The nanobody covered a surface of NADH dehydrogenase [ubiquinone] 1 alpha subcomplex subunit 2 where a helical stretch lies beside a β-strand. The helical part offered acidic and nonpolar side chains, and the strand offered backbone groups for hydrogen bonding.

Target sequence: MAAAVVRGLGSALAKNLREIRIHVCQTSAASKGTRDFVEQHYVDLKRANADFPILVRECSGVEARLWARYDLGKERSVSLDNMSVDQVAQSLHTLVQAKP

Starting nanobody: QVQLVESGGGVVQPGRSLRLSCAASGSISSIRTMGWYRQAPGKQRELVASIRSRDGSTNYADSVKGRFTISRDNSKNTMYLQMNSLKPEDTAVYYCYALTMKRASGDWIELNVYWGQGTQVTVSS

This is the structural model for those sequences.
């Protein structure tokens, strides 16, 4: 599921987005899906989007959260707390398709 | 800053086994995930298997589940892929990779991906 979503995104991140940022707790159960997503799928995302900024912040106790920056400084975010790897991938897809 | 050297590829008949090895050197303490991708002629490089440094948990592509086993020997900084019940569809160049995650400034993480040179696996009659 998540791998197919990531493949479907392909090289398209920069079409609508300027950067993504992922906030994650290094140990909490609530961040497990987000940690797994980065560790399992960052490589494919980065291979397909080599010049696109994918930024990760790890700090204790932080809510897992995905931020997207669009043109003109506009941003959206979504909580990733308690999401599975598949749900994290789908959240990214949703933000890539958004028109803020 | 991380060097990866694969070995163990070759030509085998269907149903046989191979074991791939990937020796890691350099700044290995920052490795969060190691694993294998493969690329068959005319196809995109795809994840085969990965293993996490933190807890040793593994992930496998559906096409290899039950047949392939990834493992890591930390004393030798070497990762292995045991490939059993090989099929012609497993024919590909197999690449070892490592994902490093190193704390940079503050809570931000520097992510880097390192690749080995690739080793050919050919499964044919």
């Amino acid at each position: 599921m998540a791998a197919a979503v990531v493949r479907g995104l392909g090289s398209a991140l920069a079409k609508n987005l300027r950067e993504i940022r992922i906030h994650v707790c290094q140990t909490s159960a609530a961040s497990k899906g987000t940690r797994d997503f980065v560790e399992q799928h960052y490589v494919d995302l980065k291979r397909a989007n080599a010049d696109f900024p994918i930024l990760v912040r790890e700090c204790s106790g932080v809510e897992a959260r995905l931020w997207a920056r669009y043109d003109l400084g506009k941003e959206r975010s979504v909580s990733l707390d308690n999401m599975s790897v598949d749900q994290v991938a789908q959240s990214l897809h949703t933000l890539v398709q958004a028109k803020p | 800053q991380v060097q990866l050297v694969e070995s163990g590829g070759g030509v085998v008949q269907p149903g046989r086994s191979l074991r791939l090895s990937c020796a890691a050197s350099g700044s290995i303490s920052s490795i969060r995930t190691m694993g294998w991708y493969r690329q068959a002629p005319g196809k995109q490089r795809e994840l085969v298997a990965s293993i996490r440094s933190r807890d040793g948990s593994t992930n496998y592509a559906d096409s290899v589940k039950g047949r392939f086993t990834i493992s890591r020997d930390n004393s030798k900084n070497t990762m292995y892929l045991q490939m059993n019940s090989l099929k012609p569809e497993d024919t590909a160049v197999y690449y070892c990779y490592a994902l490093t995650m190193k704390r940079a400034s503050g809570d931000w993480i520097e992510l880097n991906v390192y690749w080995g040179q690739g080793t050919q696996v050919t499964v044919s009659s």

Numbering runs sequentially along each chain and follows no antibody scheme. At the outset, the binder's CDR3 paired with the target backbone at V56 and E58, its CDR2 met D36 and E39, and its framework covered V43, D44 and R47. All structures and binding effects described here were computed by prediction, and none was measured in a laboratory. Each step mutated the incumbent, the best design up to that point, and was judged against it.

## Step 1: D107G

D107G was predicted to be helpful and gave a new incumbent. In CDR3, the aspartate had rested against target R57 and C59 and formed a salt bridge with R57. Glycine gave up these contacts but kept the backbone hydrogen bond to target E58. The salt bridge was evidently dispensable, and glycine's flexibility may have eased the backbone pairing.

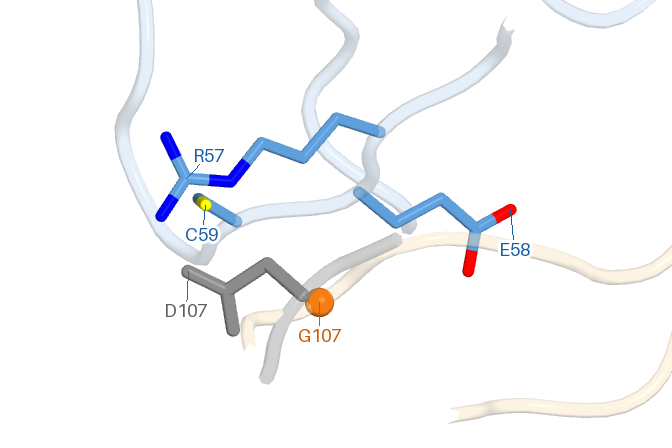
D107G, with the old side chain in gray, the new residue in orange and target R57, E58 and C59 in blue. In every panel, a dashed line is a polar contact in that particular model; the text counts only contacts that most of the models share.

## Step 2: R52H + L99H + L111I

R52H + L99H + L111I was predicted to be very harmful and was discarded. Binder R52 in CDR2 had formed salt bridges with target D36 and E39, while in CDR3, L99 had touched target E39 and Y42, and L111 target Y42 and V56. The mutant could not be placed reliably on the target, so its contacts were unknown, and no single mutation could be blamed.

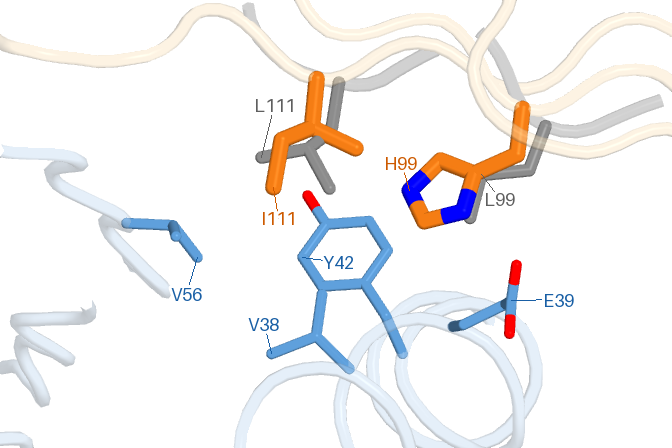
L99H and L111I with target V38, E39, Y42 and V56.

## Step 3: L99F

On its own, L99F was predicted to be strongly harmful, and the incumbent stood. The ring kept leucine's contacts with target E39 and Y42 and added V43. Although a few contacts appeared elsewhere, binder Y37 lost its hold on target D44, and binder R52 its salt bridge to D36. In these surroundings, the larger side chain seemed to fit only at its neighbours' expense.

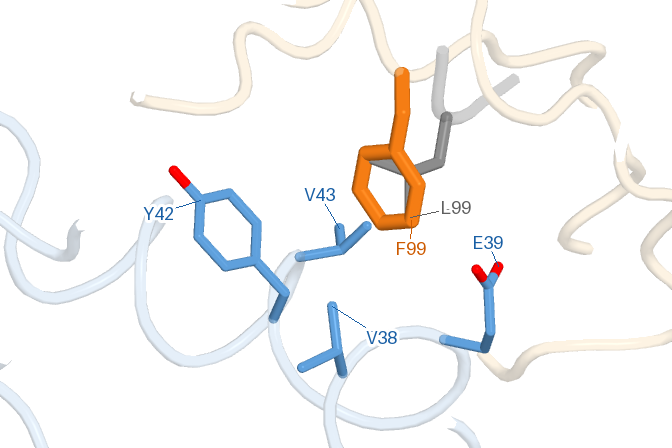
L99F with target V38, E39, Y42 and V43.

## Step 4: T33R

The prediction for T33R was neutral, so threonine stayed. This CDR1 residue had only grazed target E39, whereas arginine formed a salt bridge with it. Binder R32 and R52 already paired with that glutamate, which may explain why another positive charge added nothing.

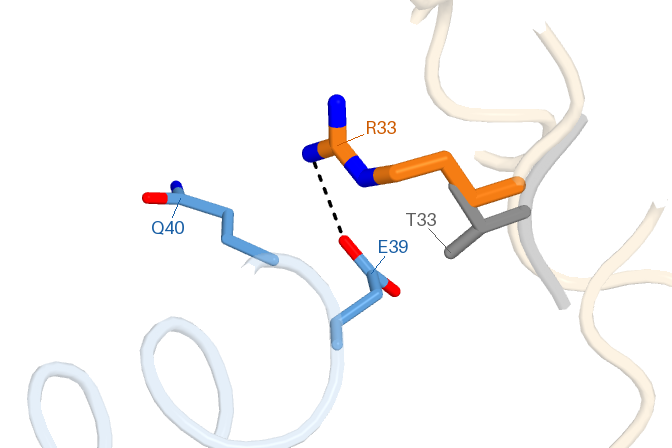
T33R beside target E39 and Q40.

## Step 5: L99R

L99R was predicted to be severely harmful and was dropped. Leucine had lain against target E39 and Y42, but with arginine no dependable binding arrangement emerged. Despite the nearby glutamate, the site probably could not accommodate a long, charged side chain, which is costly to remove from water.

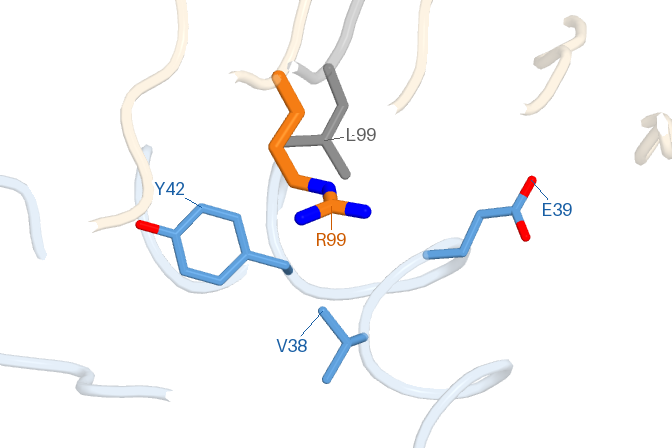
L99R with target V38, E39 and Y42.

## Step 6: R32P + R52S + L99P

Together, R32P + R52S + L99P were predicted to be harmful and were not retained. Binder R32 had formed salt bridges with target E39 and E58, and R52 with D36 and E39. In their place, P32 scarcely reached E39 and S52 hydrogen-bonded to it, while P99 kept only target Y42. The binder shifted, and its R54 gained a salt bridge to target E58. Lost charge pairs or the rigidity of proline could have been responsible, but the effects were inseparable.

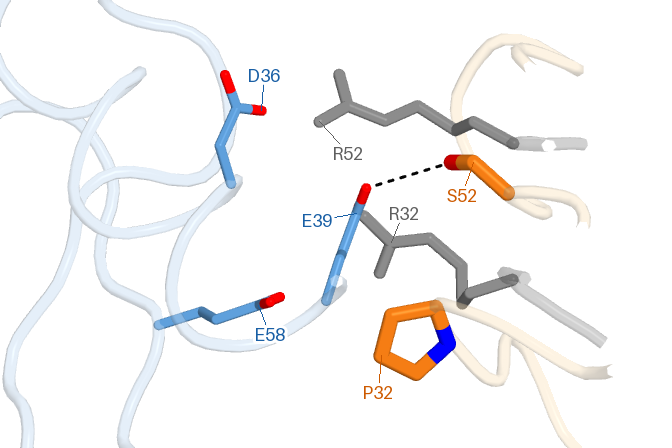
R32P and R52S with target D36, E39 and E58.

## Step 7: T33V

T33V was predicted to be helpful and entered the incumbent. Valine resembles threonine in size but has a methyl group in place of the hydroxyl. It turned a marginal contact with target E39 into close packing, suggesting that a small nonpolar group suited the hydrocarbon part of the glutamate.

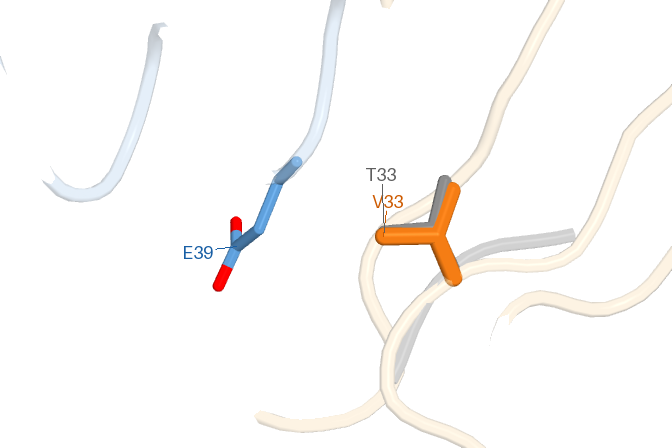
T33V beside target E39.

## Step 8: N59S

N59S was predicted to be harmless but offered no gain, and it was left out. The CDR2 asparagine had brushed target Q40, and the shorter serine made no lasting contact. That peripheral interaction appeared to matter little.

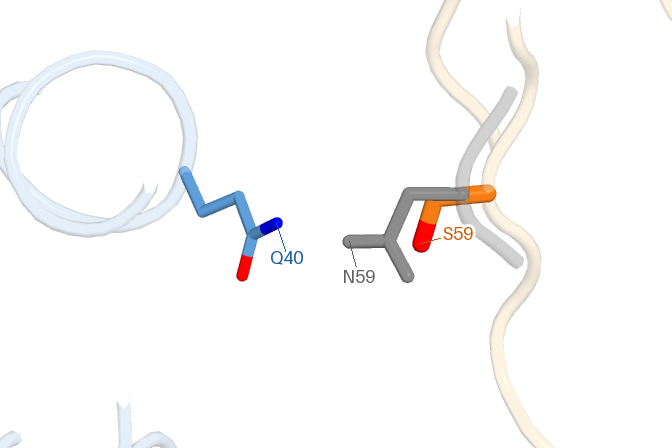
N59S beside target Q40.

## Step 9: R52Q + L99F + I109L

The combination R52Q + L99F + I109L was predicted to be helpful, and all three were carried forward. Binder Q52 replaced arginine's salt bridges with hydrogen bonds to target D36, E39 and Q40. Binder L99 had by now contacted only target Y42, whereas F99 lay against V38, E39, Y42 and V43. Binder L109 preserved isoleucine's backbone bond to target V56 and its packing against V56 and E58. Elsewhere, binder V113 lost contact with target Y42.

Unlike in step 3, phenylalanine did not cost binder Y37 its contacts with target D44. The smaller Q52 may have made room for the ring, but L109 and the previously acquired V33 were also present, so the credit could not be assigned.

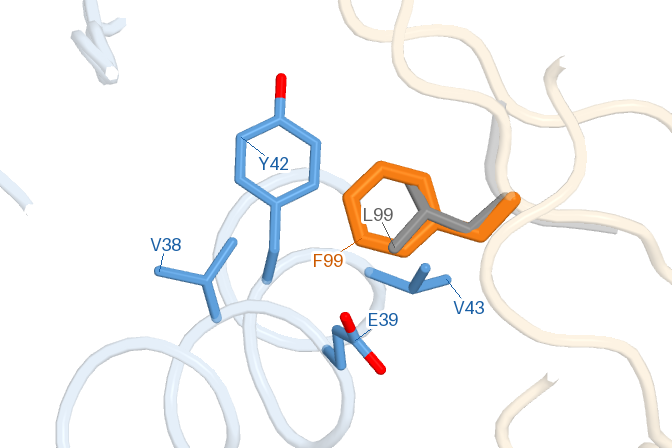
L99F among target V38, E39, Y42 and V43.

## Step 10: G106S

G106S made no appreciable difference to predicted binding and was not adopted. Both residues hydrogen-bonded to target R57 through the CDR3 backbone, an interaction that needed no side chain.

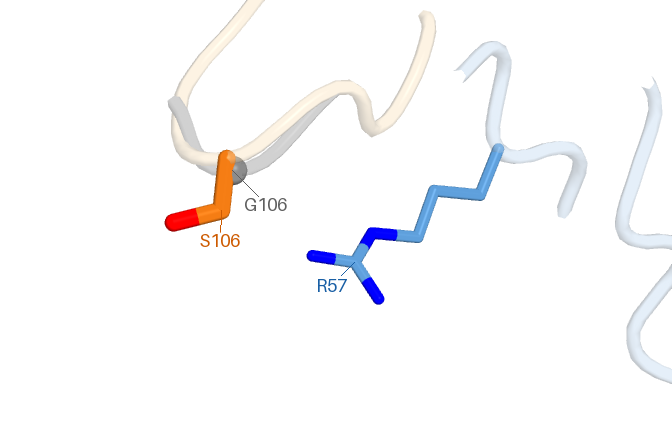
G106S beside target R57.

## Step 11: R103N

R103N was predicted to be harmless, without displacing the incumbent. By this stage the CDR3 arginine only skimmed target Q26 and E58, and asparagine had no persistent partner. The positive charge apparently contributed little, even near an acidic residue.

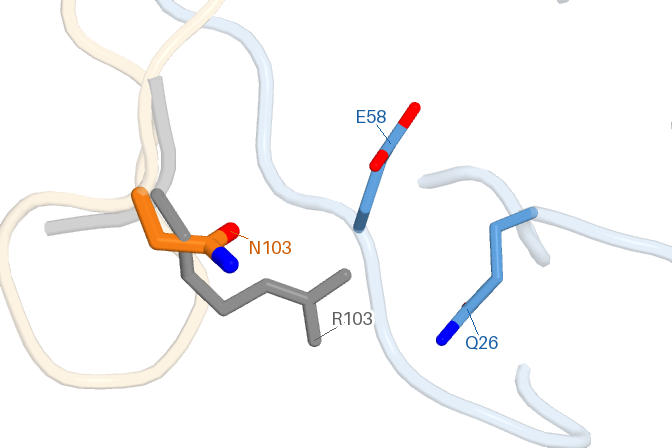
R103N with target Q26 and E58.

## Step 12: L111F

A harmful effect was predicted for L111F, so leucine remained. Phenylalanine kept the contacts with target Y42 and V56 and also reached V38, but binder R32 lost its salt bridge to target E58. Extra bulk between helix and strand may have disturbed the fit nearby.

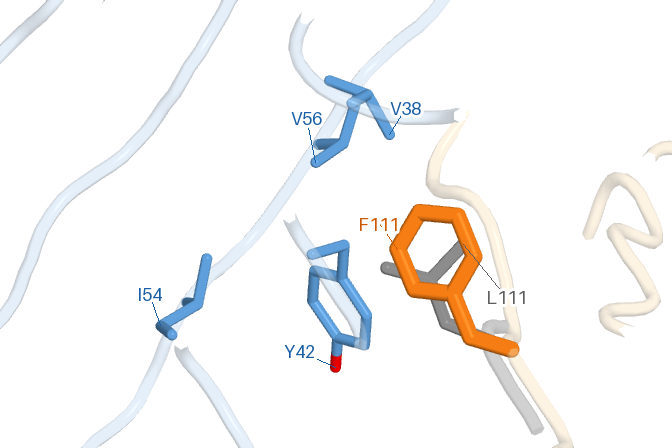
L111F with target V38, Y42, I54 and V56.

## Step 13: D55S

D55S was predicted to be neutral and was set aside. Neither residue at this CDR2 position engaged the target consistently. The hydrogen bond from binder Q52 to target Q40 disappeared, which suggested that it was expendable.

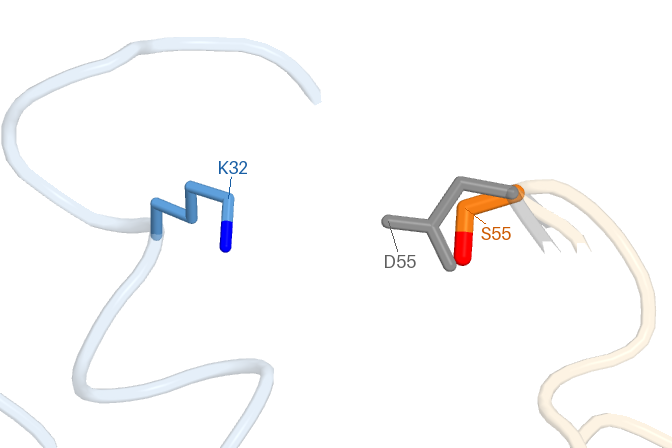
D55S with target K32.

## Step 14: F99Y

F99Y was predicted to be very harmful, and phenylalanine was kept. Tyrosine touched the same target residues, V38, E39, Y42 and V43. Binder Q52 lost its bond to target Q40, but that loss had been tolerated in step 13, so the contacts did not explain the result. One possibility was that the added hydroxyl became buried without a hydrogen-bonding partner.

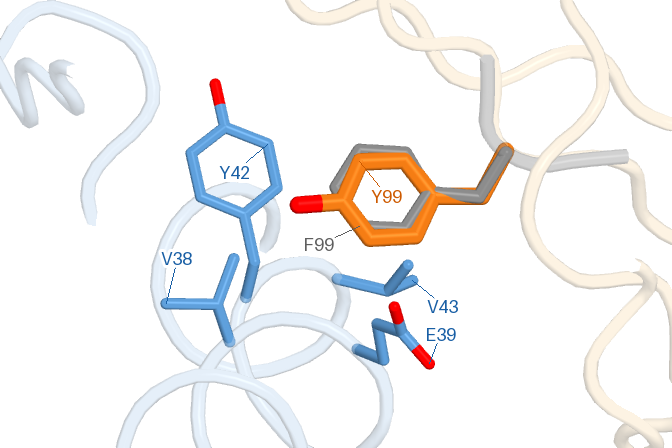
F99Y with target V38, E39, Y42 and V43.

## Step 15: V33K

For V33K the predicted effect was strongly harmful, and it was rejected. Where valine had nestled against target E39, lysine hydrogen-bonded to the backbone of E39 and Q40. Binder R32 gained contact with target E39 but lost its salt bridge to E58, binder Y37 no longer packed against D44, and binder Q52 lost its bond to D36. Since arginine had been tolerated here in step 4, charge alone was an unlikely cause. Losing valine's packing and crowding a site that now included F99 seemed more plausible.

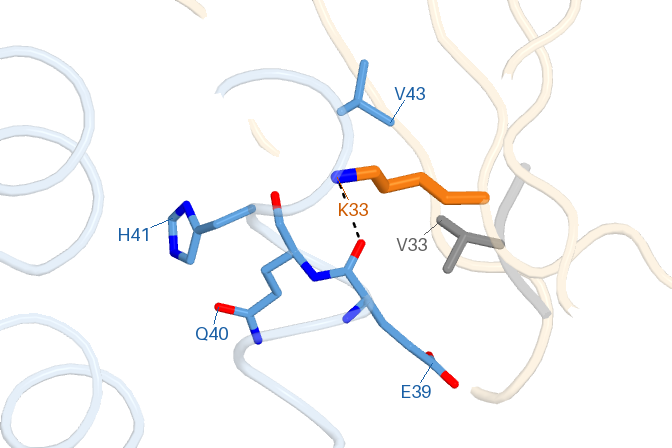
V33K with target E39, Q40, H41 and V43.

## Step 16: G107S

G107S was predicted to be harmless but no improvement, leaving the incumbent unchanged. Serine kept the backbone bond to target E58 and added a hydrogen bond to R57, while binder G106 lost its own bond to R57. The exchange may simply have balanced out.

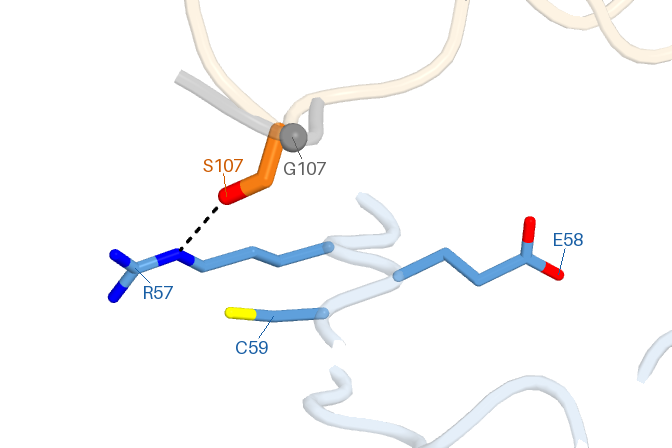
G107S with target R57, E58 and C59.

## The resulting design

The best design overall arose in step 9 and carried T33V + R52Q + L99F + D107G + I109L. It was predicted to be far better than the starting nanobody, and its interface was modelled with confidence.

Final nanobody: QVQLVESGGGVVQPGRSLRLSCAASGSISSIRVMGWYRQAPGKQRELVASIQSRDGSTNYADSVKGRFTISRDNSKNTMYLQMNSLKPEDTAVYYCYAFTMKRASGGWLELNVYWGQGTQVTVSS

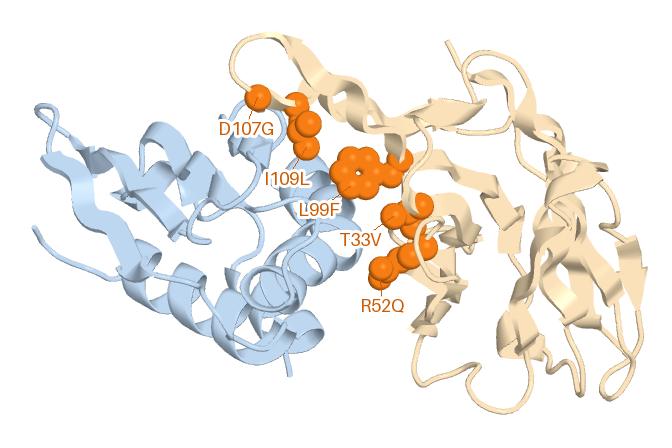
The final complex, with the target in pale blue, the binder in pale orange and side chains that differ from the start as orange spheres.

## What the target wanted

Against the target's helical face, the predictions favored a nonpolar residue at binder position 99. Leucine served, and phenylalanine spanned target V38, E39, Y42 and V43, though it was favored only in the company of binder V33, Q52 and L109. Around target E39, they favored a small nonpolar valine at binder position 33, with a hydrogen-bond donor at 52 that also reached target D36. Framework residues Y37 and W115 covered target V43, D44 and R47, but were never varied.

Along the strand, the favored design paired its backbone at positions 107 and 109 with target E58 and V56, with glycine or serine suiting 107 and an aliphatic residue at 109. Binder W108, also untested, lay across target R21 and L55 to R57, binder L111 bridged Y42 and V56, and binder R32 paired with E58. Binder positions 55, 59, 103 and 106 tolerated the small polar replacements tried.

The predictions argued against arginine or tyrosine at binder position 99, lysine at 33 and phenylalanine at 111. More broadly, they favored a compatible fit over added contacts, and disfavored gains that came at the expense of binder Y37 on target D44 or binder R32 on target E58.